# Mutating a minibinder against a Streptomyces CAP domain-containing protein

The target is a CAP domain-containing protein from Streptomyces, possibly a single domain of it.

Target sequence: MVNTERARQGCKPVTVNAKLQAAAQAHSDDMAARNYYEHDTPEGVGPGARMTAAGYHWSTWGENIYKSPKDAQTAMDGWMKSPGHRDNILNCAFKEIGVGINMSANGPWWTQDFGAAS

Starting binder: MTREELLDHYQDTAIEGLARLERIRRRGEASAVQAAMAEVLARKAAQFLRENPERMAEFERKFRERLAAGGGDADLLF

Backbone model:
Amino acid sequence: MVNTERARQGCKPVTVNAKLQAAAQAHSDDMAARNYYEHDTPEGVGPGARMTAAGYHWSTWGENIYKSPKDAQTAMDGWMKSPGHRDNILNCAFKEIGVGINMSANGPWWTQDFGAAS
Amino acid sequence: MTREELLDHYQDTAIEGLARLERIRRRGEASAVQAAMAEVLARKAAQFLRENPERMAEFERKFRERLAAGGGDADLLF
Repeated sequence: MVNTERARQGCKPVTVNAKLQAAAQAHSDDMAARNYYEHDTPEGVGPGARMTAAGYHWSTWGENIYKSPKDAQTAMDGWMKSPGHRDNILNCAFKEIGVGINMSANGPWWTQDFGAAS
Repeated sequence: MTREELLDHYQDTAIEGLARLERIRRRGEASAVQAAMAEVLARKAAQFLRENPERMAEFERKFRERLAAGGGDADLLF
């Protein structure tokens, strides 16, 4: 339902970008390894900086994170830590996406990095 | 956790995600975002099976079972 709203609003489909994929995967891996569930790393490094570090030259960016635990309450808690999750998916300004997943025992840990190149 | 338990968890996580995403795709409902998620998960599952080839038969059987079990909703939180 949420994903069909992008098409309904006239947004073009996002396309996969390898640099966004690398940034998203690295963040999923870091969250799993250090067991934190936040957009910023414990050092305070945000999504835009991580995308830049991966070589992606963005004009705008968005990030969704999701930790899909084994039960519904924990899934709801994970969703609530990602405000604007739906808004990022529906933002027609985003042209590209990268997706990462870490499937460790305390996961899975998903990252969706959205962007438009400058 | 034992190594086998970690591999079981990895396998089950991949199967559950792939089955959910494949059901969405078969209903014609998959977004480009969900397609990108399916591609990443499929690549990781393929690598897992290359590293653990003895699990291939079980993986395919469980995937088909999960895919067929239905319930059928596209309520992935992606």

All structures and outcomes here are a structural model's predictions, plausible but untested by experiment.

## Step 1: T13L and K44I

What happens when T13L in the binder's first helix and K44I in its second make the interface more hydrophobic?

Prediction: The pair ranks far worse than the start. Originally T13 rests against target M103 and P108, and K44 against I101 and M103; the variant has no reliable placement on the target. Either mutation could be responsible, and neither is kept.

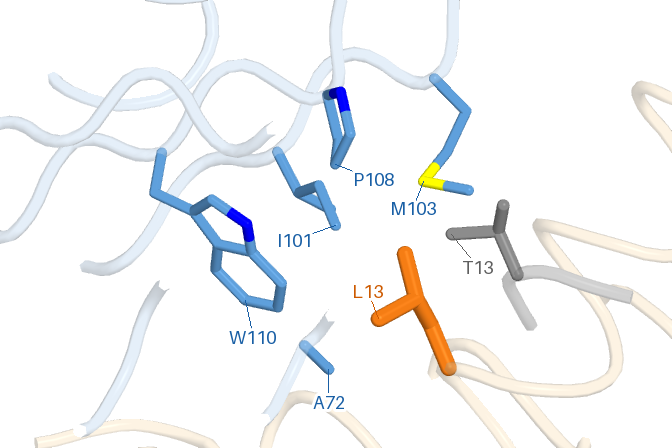
T13L near target M103 and P108, with the old side chain gray, the new one orange and target residues blue. Each close-up shows one of several predicted models, with close polar atoms joined by dashes; the discussion ignores those that don't recur across predictions.

## Step 2: M37N

How does the binder's second helix respond to M37N?

Prediction: The modelled interaction gets much weaker. M37 lies against target V99 and W110, whereas the asparagine variant finds no dependable binding position. A short, polar amide is probably a poor substitute for flexible methionine on this hydrophobic surface.

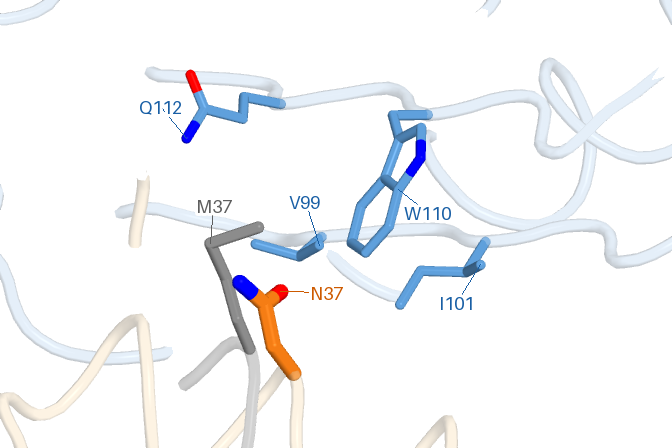
M37N with target V99, I101, W110 and Q112.

## Step 3: V40N

What does V40N do, one helical turn further along?

Prediction: It ranks far worse, so the start remains the working design. Binder V40 touches target V99, and with asparagine the model cannot settle on a complex. The side chains are similar in size, which points to polarity as the likely problem.

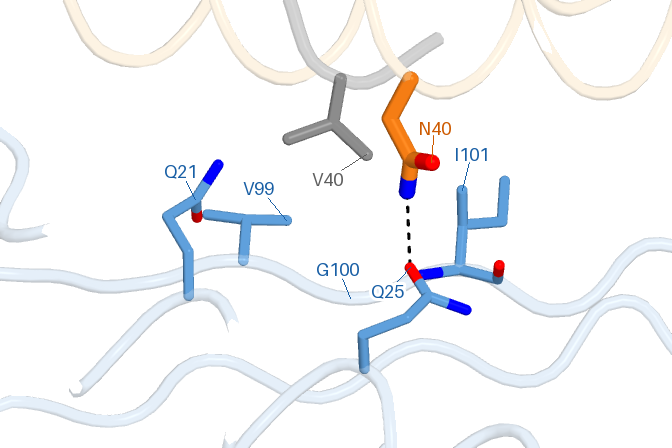
V40N with target Q25, V99 and I101.

## Step 4: G17Q and R26Q

What follows from placing two glutamines, G17Q and R26Q, in the first helix?

Prediction: The modelled interaction gets stronger, and both mutations enter the working design. G17 has no lasting contact, but Q17 reaches target P108 and W110 and hydrogen-bonds to W110. Position 26 has no steady partner before or after, so Q17 is the likelier contributor, though this step does not isolate it.

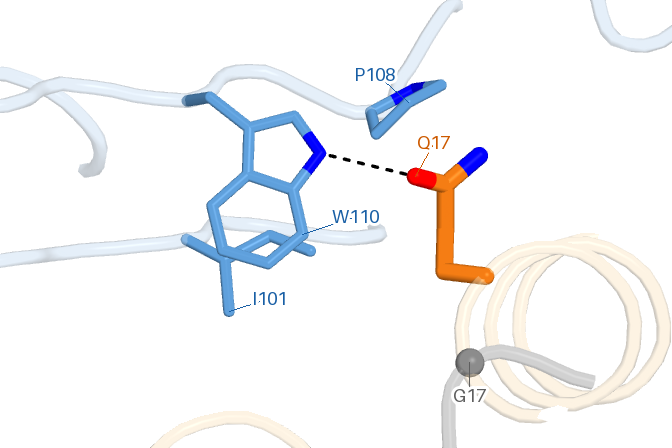
G17Q with target I101, P108 and W110.

## Step 5: T13Q

How does another glutamine, T13Q, fare a turn away from binder Q17?

Prediction: This variant ranks worse and is dropped. T13 touches target M103 and P108, while Q13 keeps only M103, and binder Q17 loses its hydrogen bond to target W110. The longer side chain may disturb its neighbor's fit.

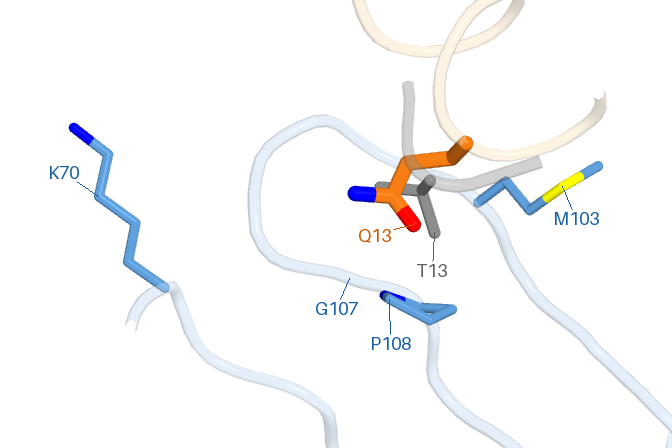
T13Q with target K70, M103 and P108.

## Step 6: Y10W and D73F

What if the binder takes on larger aromatic side chains through Y10W and D73F?

Prediction: The result is a much weaker modelled interaction. Y10, in the first helix, leans on target M103, and loop residue D73 grazes target A72. The variant cannot be placed with any certainty. Added bulk may be the trouble, at either site.

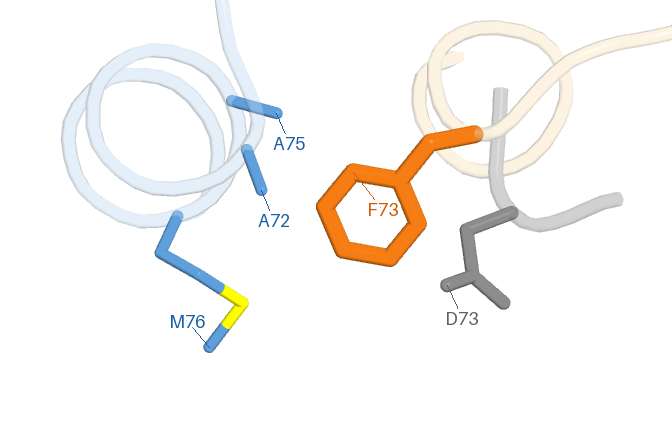
D73F with target A72, A75 and M76.

## Step 7: D73I and F78L

What do D73I and F78L do in the binder's tail loop?

Prediction: They rank worse. Position 73 loses its faint contact with target A72, and where F78 sits against target W110, L78 only brushes W79. Binder V33 gains contact with target F114, but that apparently does not make up for the looser tail.

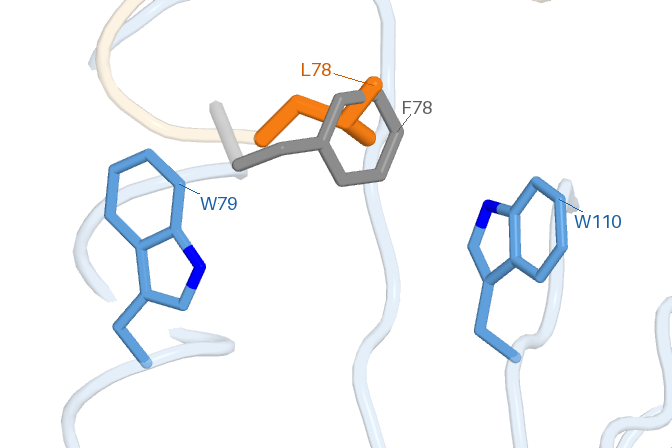
F78L with target W79 and W110, the old binder overlaid on the new pose.

## Step 8: L41F and L77I

Do L41F and L77I matter, given that both positions stay hydrophobic?

Prediction: The modelled interaction weakens sharply. In the working design, L41 on the second helix meets target M103, and L77 in the tail meets target Y66 and A75. No trustworthy complex emerges for the variant, suggesting that shape matters at one or both positions.

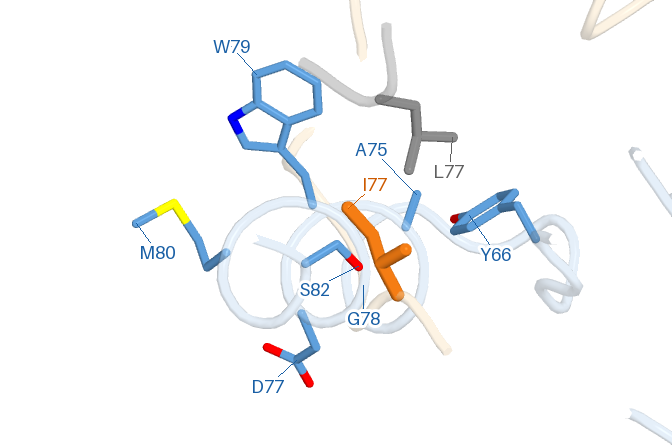
L77I with target Y66, A75 and W79, the variant overlaid on the earlier pose.

## Step 9: E29G and S31Q

What about E29G and S31Q, in the loop between the binder's first two helices?

Prediction: This pair ranks far worse. E29 skims target M1 and S31 touches target N3; after mutation, the binding arrangement is uncertain. Glycine might loosen the loop, or glutamine might crowd it.

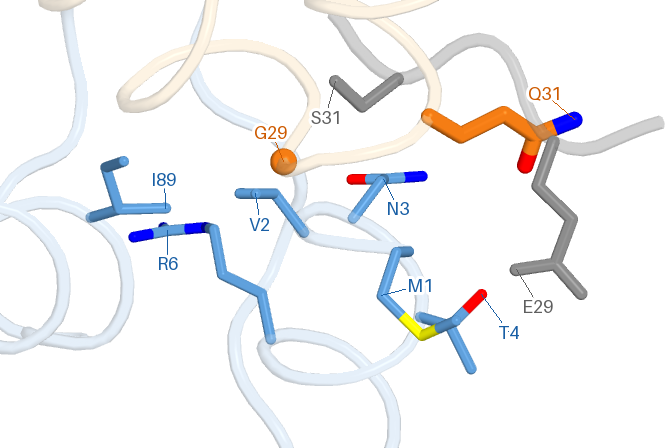
S31Q and E29G with target M1, V2 and N3, the variant overlaid on the earlier pose.

## Step 10: R64E

What does reversing a charge with R64E do in the third helix?

Prediction: The ranking is essentially unchanged, and the working design keeps R64. Neither side chain engages the target, which probably explains the indifference. Elsewhere, binder E29 gains a backbone hydrogen bond to target N3 and binder V33 meets target F114, without evident benefit.

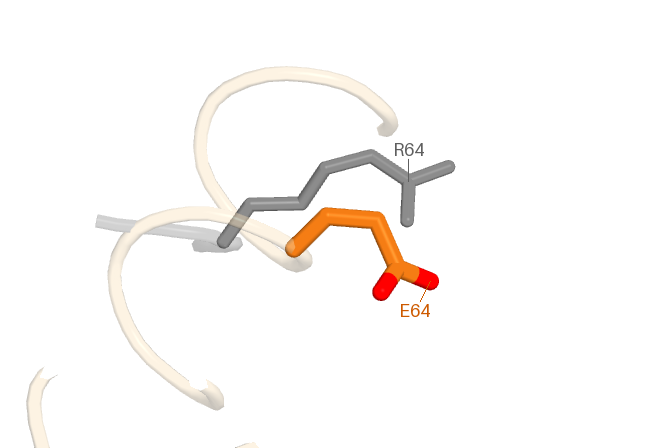
R64E, with no target residue near enough to draw.

## Step 11: Q34H and L77P

How does Q34H in the second helix combine with L77P in the tail?

Prediction: Together they rank better, and both are carried forward. Q34 grazes target M1 and V2, while H34 has no stable contact at this stage. P77 keeps leucine's contact with target Y66 and trades A75 for H85. Binder D75 now meets Y66, including through a backbone hydrogen bond, and binder K44 hydrogen-bonds to target Q25. Proline may steady the tail, though the credit cannot be divided between the mutations.

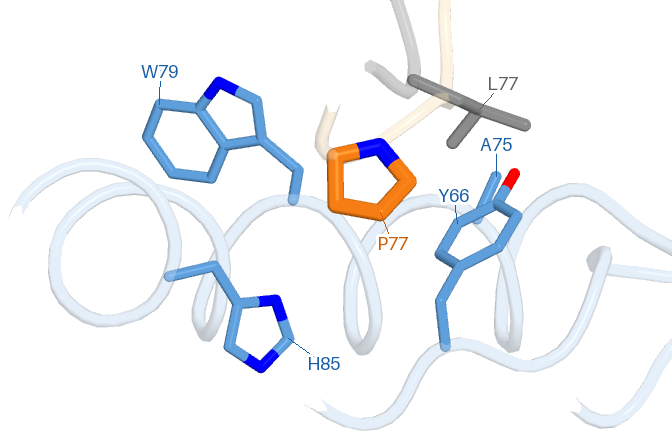
L77P with target Y66, A75, W79 and H85.

## Step 12: Q17F and P77L

What happens when Q17F adds an aromatic ring and P77L restores the tail's leucine?

Prediction: The modelled interaction gets weaker. F17 still touches target P108 and W110 but lacks glutamine's hydrogen bond. L77 loses proline's contacts with target Y66 and H85, and binder D75 also lets go of Y66. Both sites plausibly contribute.

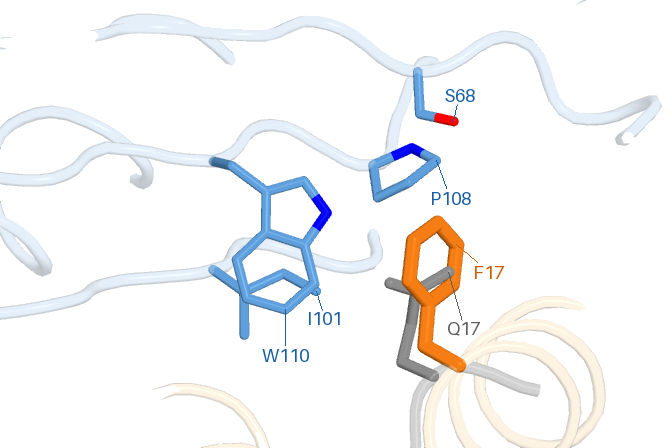
Q17F with target S68, I101, P108 and W110.

## Step 13: G28A

What difference does a single methyl group, G28A, make in the loop after the first helix?

Prediction: The design ranks far worse. Neither residue holds a target contact, yet binder L41 parts from target I101, and binder D75 from target Y66. Local contacts do not explain this; perhaps the loop needs a backbone conformation that glycine adopts more easily.

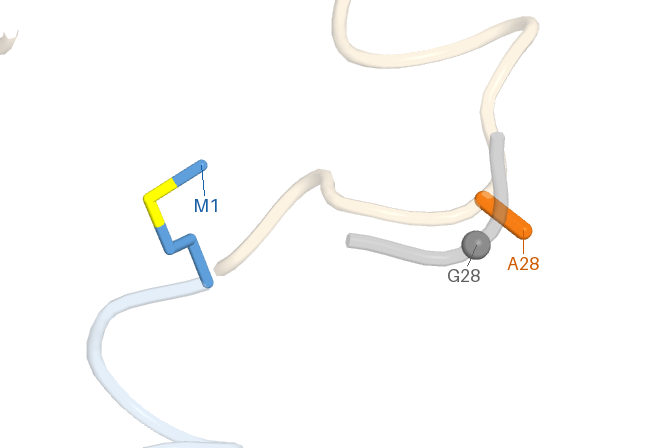
G28A with target M1.

## Step 14: A45I

What comes of enlarging a second-helix side chain with A45I?

Prediction: A stronger modelled interaction brings I45 into the working design. Neither alanine nor isoleucine steadily touches the target, but the binder repositions. Its Q17 gains hydrogen bonds to the backbone of target P69 and K70 and rests against D71, giving up packing against W110 while keeping that hydrogen bond. The bonds from binder H9 to target S104 and binder K44 to target Q25 disappear. The benefit seems indirect, possibly through packing within the binder.

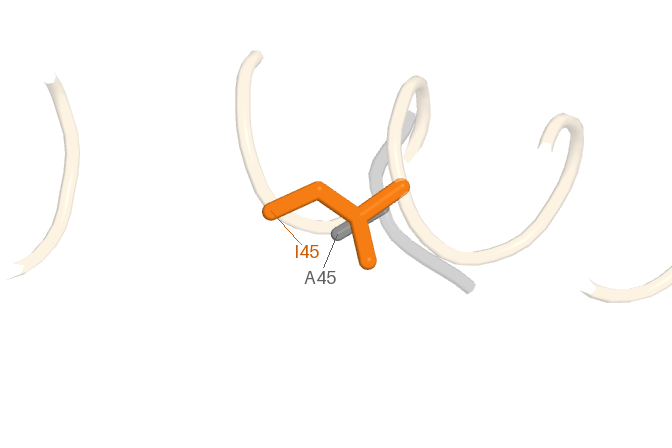
A45I, with no target residue within drawing range.

## Step 15: V40D and R43K

How does the second helix take V40D together with R43K?

Prediction: The pair ranks far worse. V40 contacts target V99, I101 and W110, whereas D40 retains only V99, and K43 loses arginine's slight touch on target Q21. The binder shifts, separating its Q17 from target P69, K70 and D71. A charge on the hydrophobic patch is the likely cause, in line with V40N, although R43K is not tested alone.

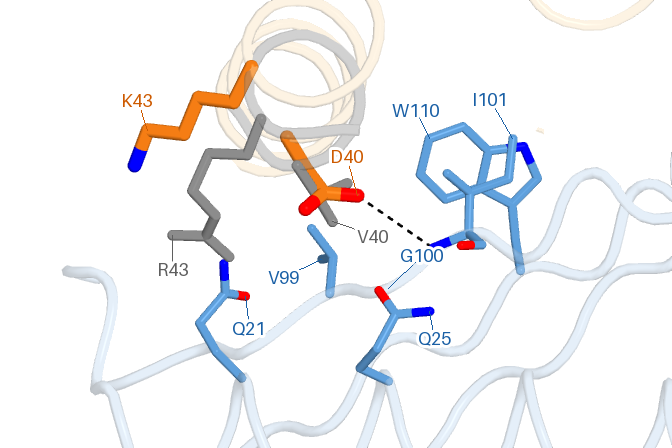
V40D and R43K with target Q21, V99, I101 and W110.

## Step 16: Q17F

What does Q17F do on its own, with I45 now present?

Prediction: The modelled interaction becomes much weaker. Q17 hydrogen-bonds to target W110 and the backbone of P69, K70 and A72; F17 merely lies against P108 and W110. As the binder moves, its H9 regains the bond to target S104, but its R20 loses a salt bridge with target D71 and its L21 leaves target A72. The amide appears to hold this helix in position.

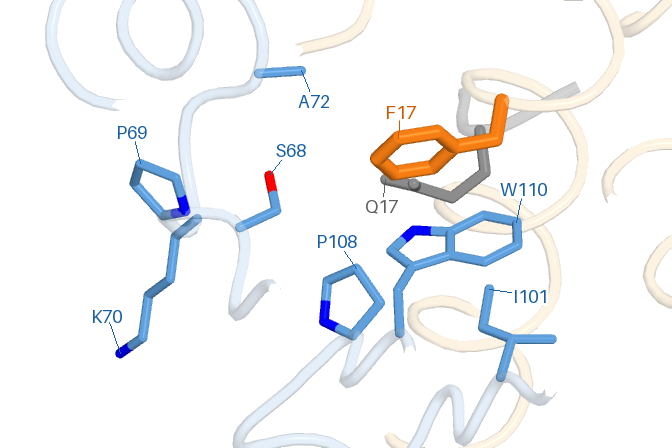
Q17F with target P69, K70, A72, P108 and W110.

## Step 17: Y10P

What is the effect of a proline, Y10P, in the first helix?

Prediction: It ranks far worse. Y10 sits against target M103, and the variant has no credible docked arrangement. Proline removes the aromatic ring and lacks the backbone NH used in helical hydrogen bonding, so both packing and helix may suffer.

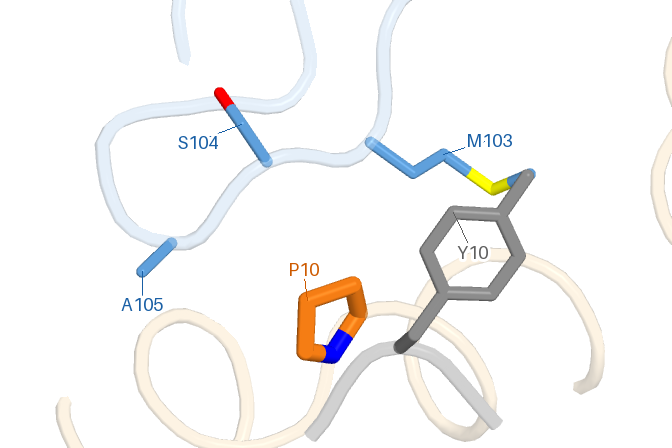
Y10P with target M103, S104 and A105, the variant overlaid on the earlier pose.

## Step 18: Q17I

How does a branched aliphatic side chain, Q17I, compare with glutamine?

Prediction: The modelled interaction is far weaker, and Q17 stays. I17 touches target P108 and W110 without glutamine's hydrogen bonds. The binder shifts, and its R20 and L21 lose target D71 and A72, respectively. New tail contacts, P77 with target W79 and F78 with target W110, do not compensate. As with phenylalanine, hydrophobic contact seems unable to replace the amide.

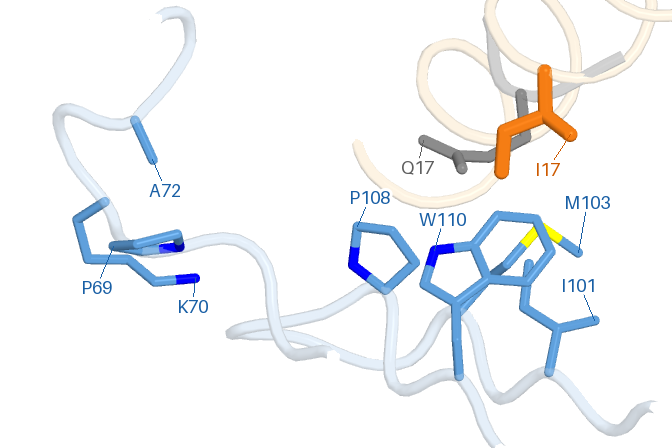
Q17I with target P69, K70, A72, P108 and W110.

## What this target wants from a binder

The best design carries G17Q, R26Q, Q34H, A45I and L77P. It ranks far better than the start, and its interface is predicted with confidence.

Final binder: MTREELLDHYQDTAIEQLARLERIRQRGEASAVHAAMAEVLARKIAQFLRENPERMAEFERKFRERLAAGGGDADLPF

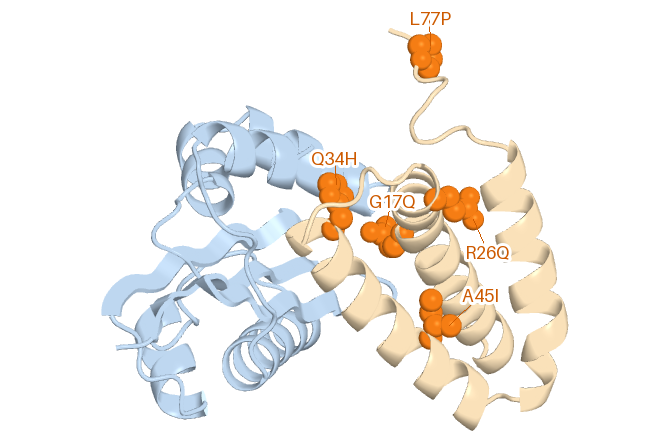
The final complex, with the target pale blue, the binder pale orange and side chains that differ from the start as orange spheres.

The predictions favor a hydrophobic face on the second helix, where binder M37, V40 and L41 together cover target V99, I101, M103 and W110. Binder Y10, T13, A14 and K44 also gather around M103, and at position 13 threonine is preferred to the longer glutamine.

Beside that patch, they favor glutamine at binder position 17, whose amide can both donate and accept hydrogen bonds, linking the target's P69–A72 backbone and W110. Nearby, binder R20 forms a salt bridge with target D71, and binder H34 ends up hydrogen-bonded to target Q73. Glycine at 28 and isoleucine at 45 are favored without steady target contacts, while proline at 77 is supported only by paired mutations.

The predictions argue against polar residues at binder positions 37 and 40, hydrophobic replacements at 17, and proline at 10. They also caution against treating hydrophobic side chains as interchangeable, or assuming that a residue away from the target is free to change.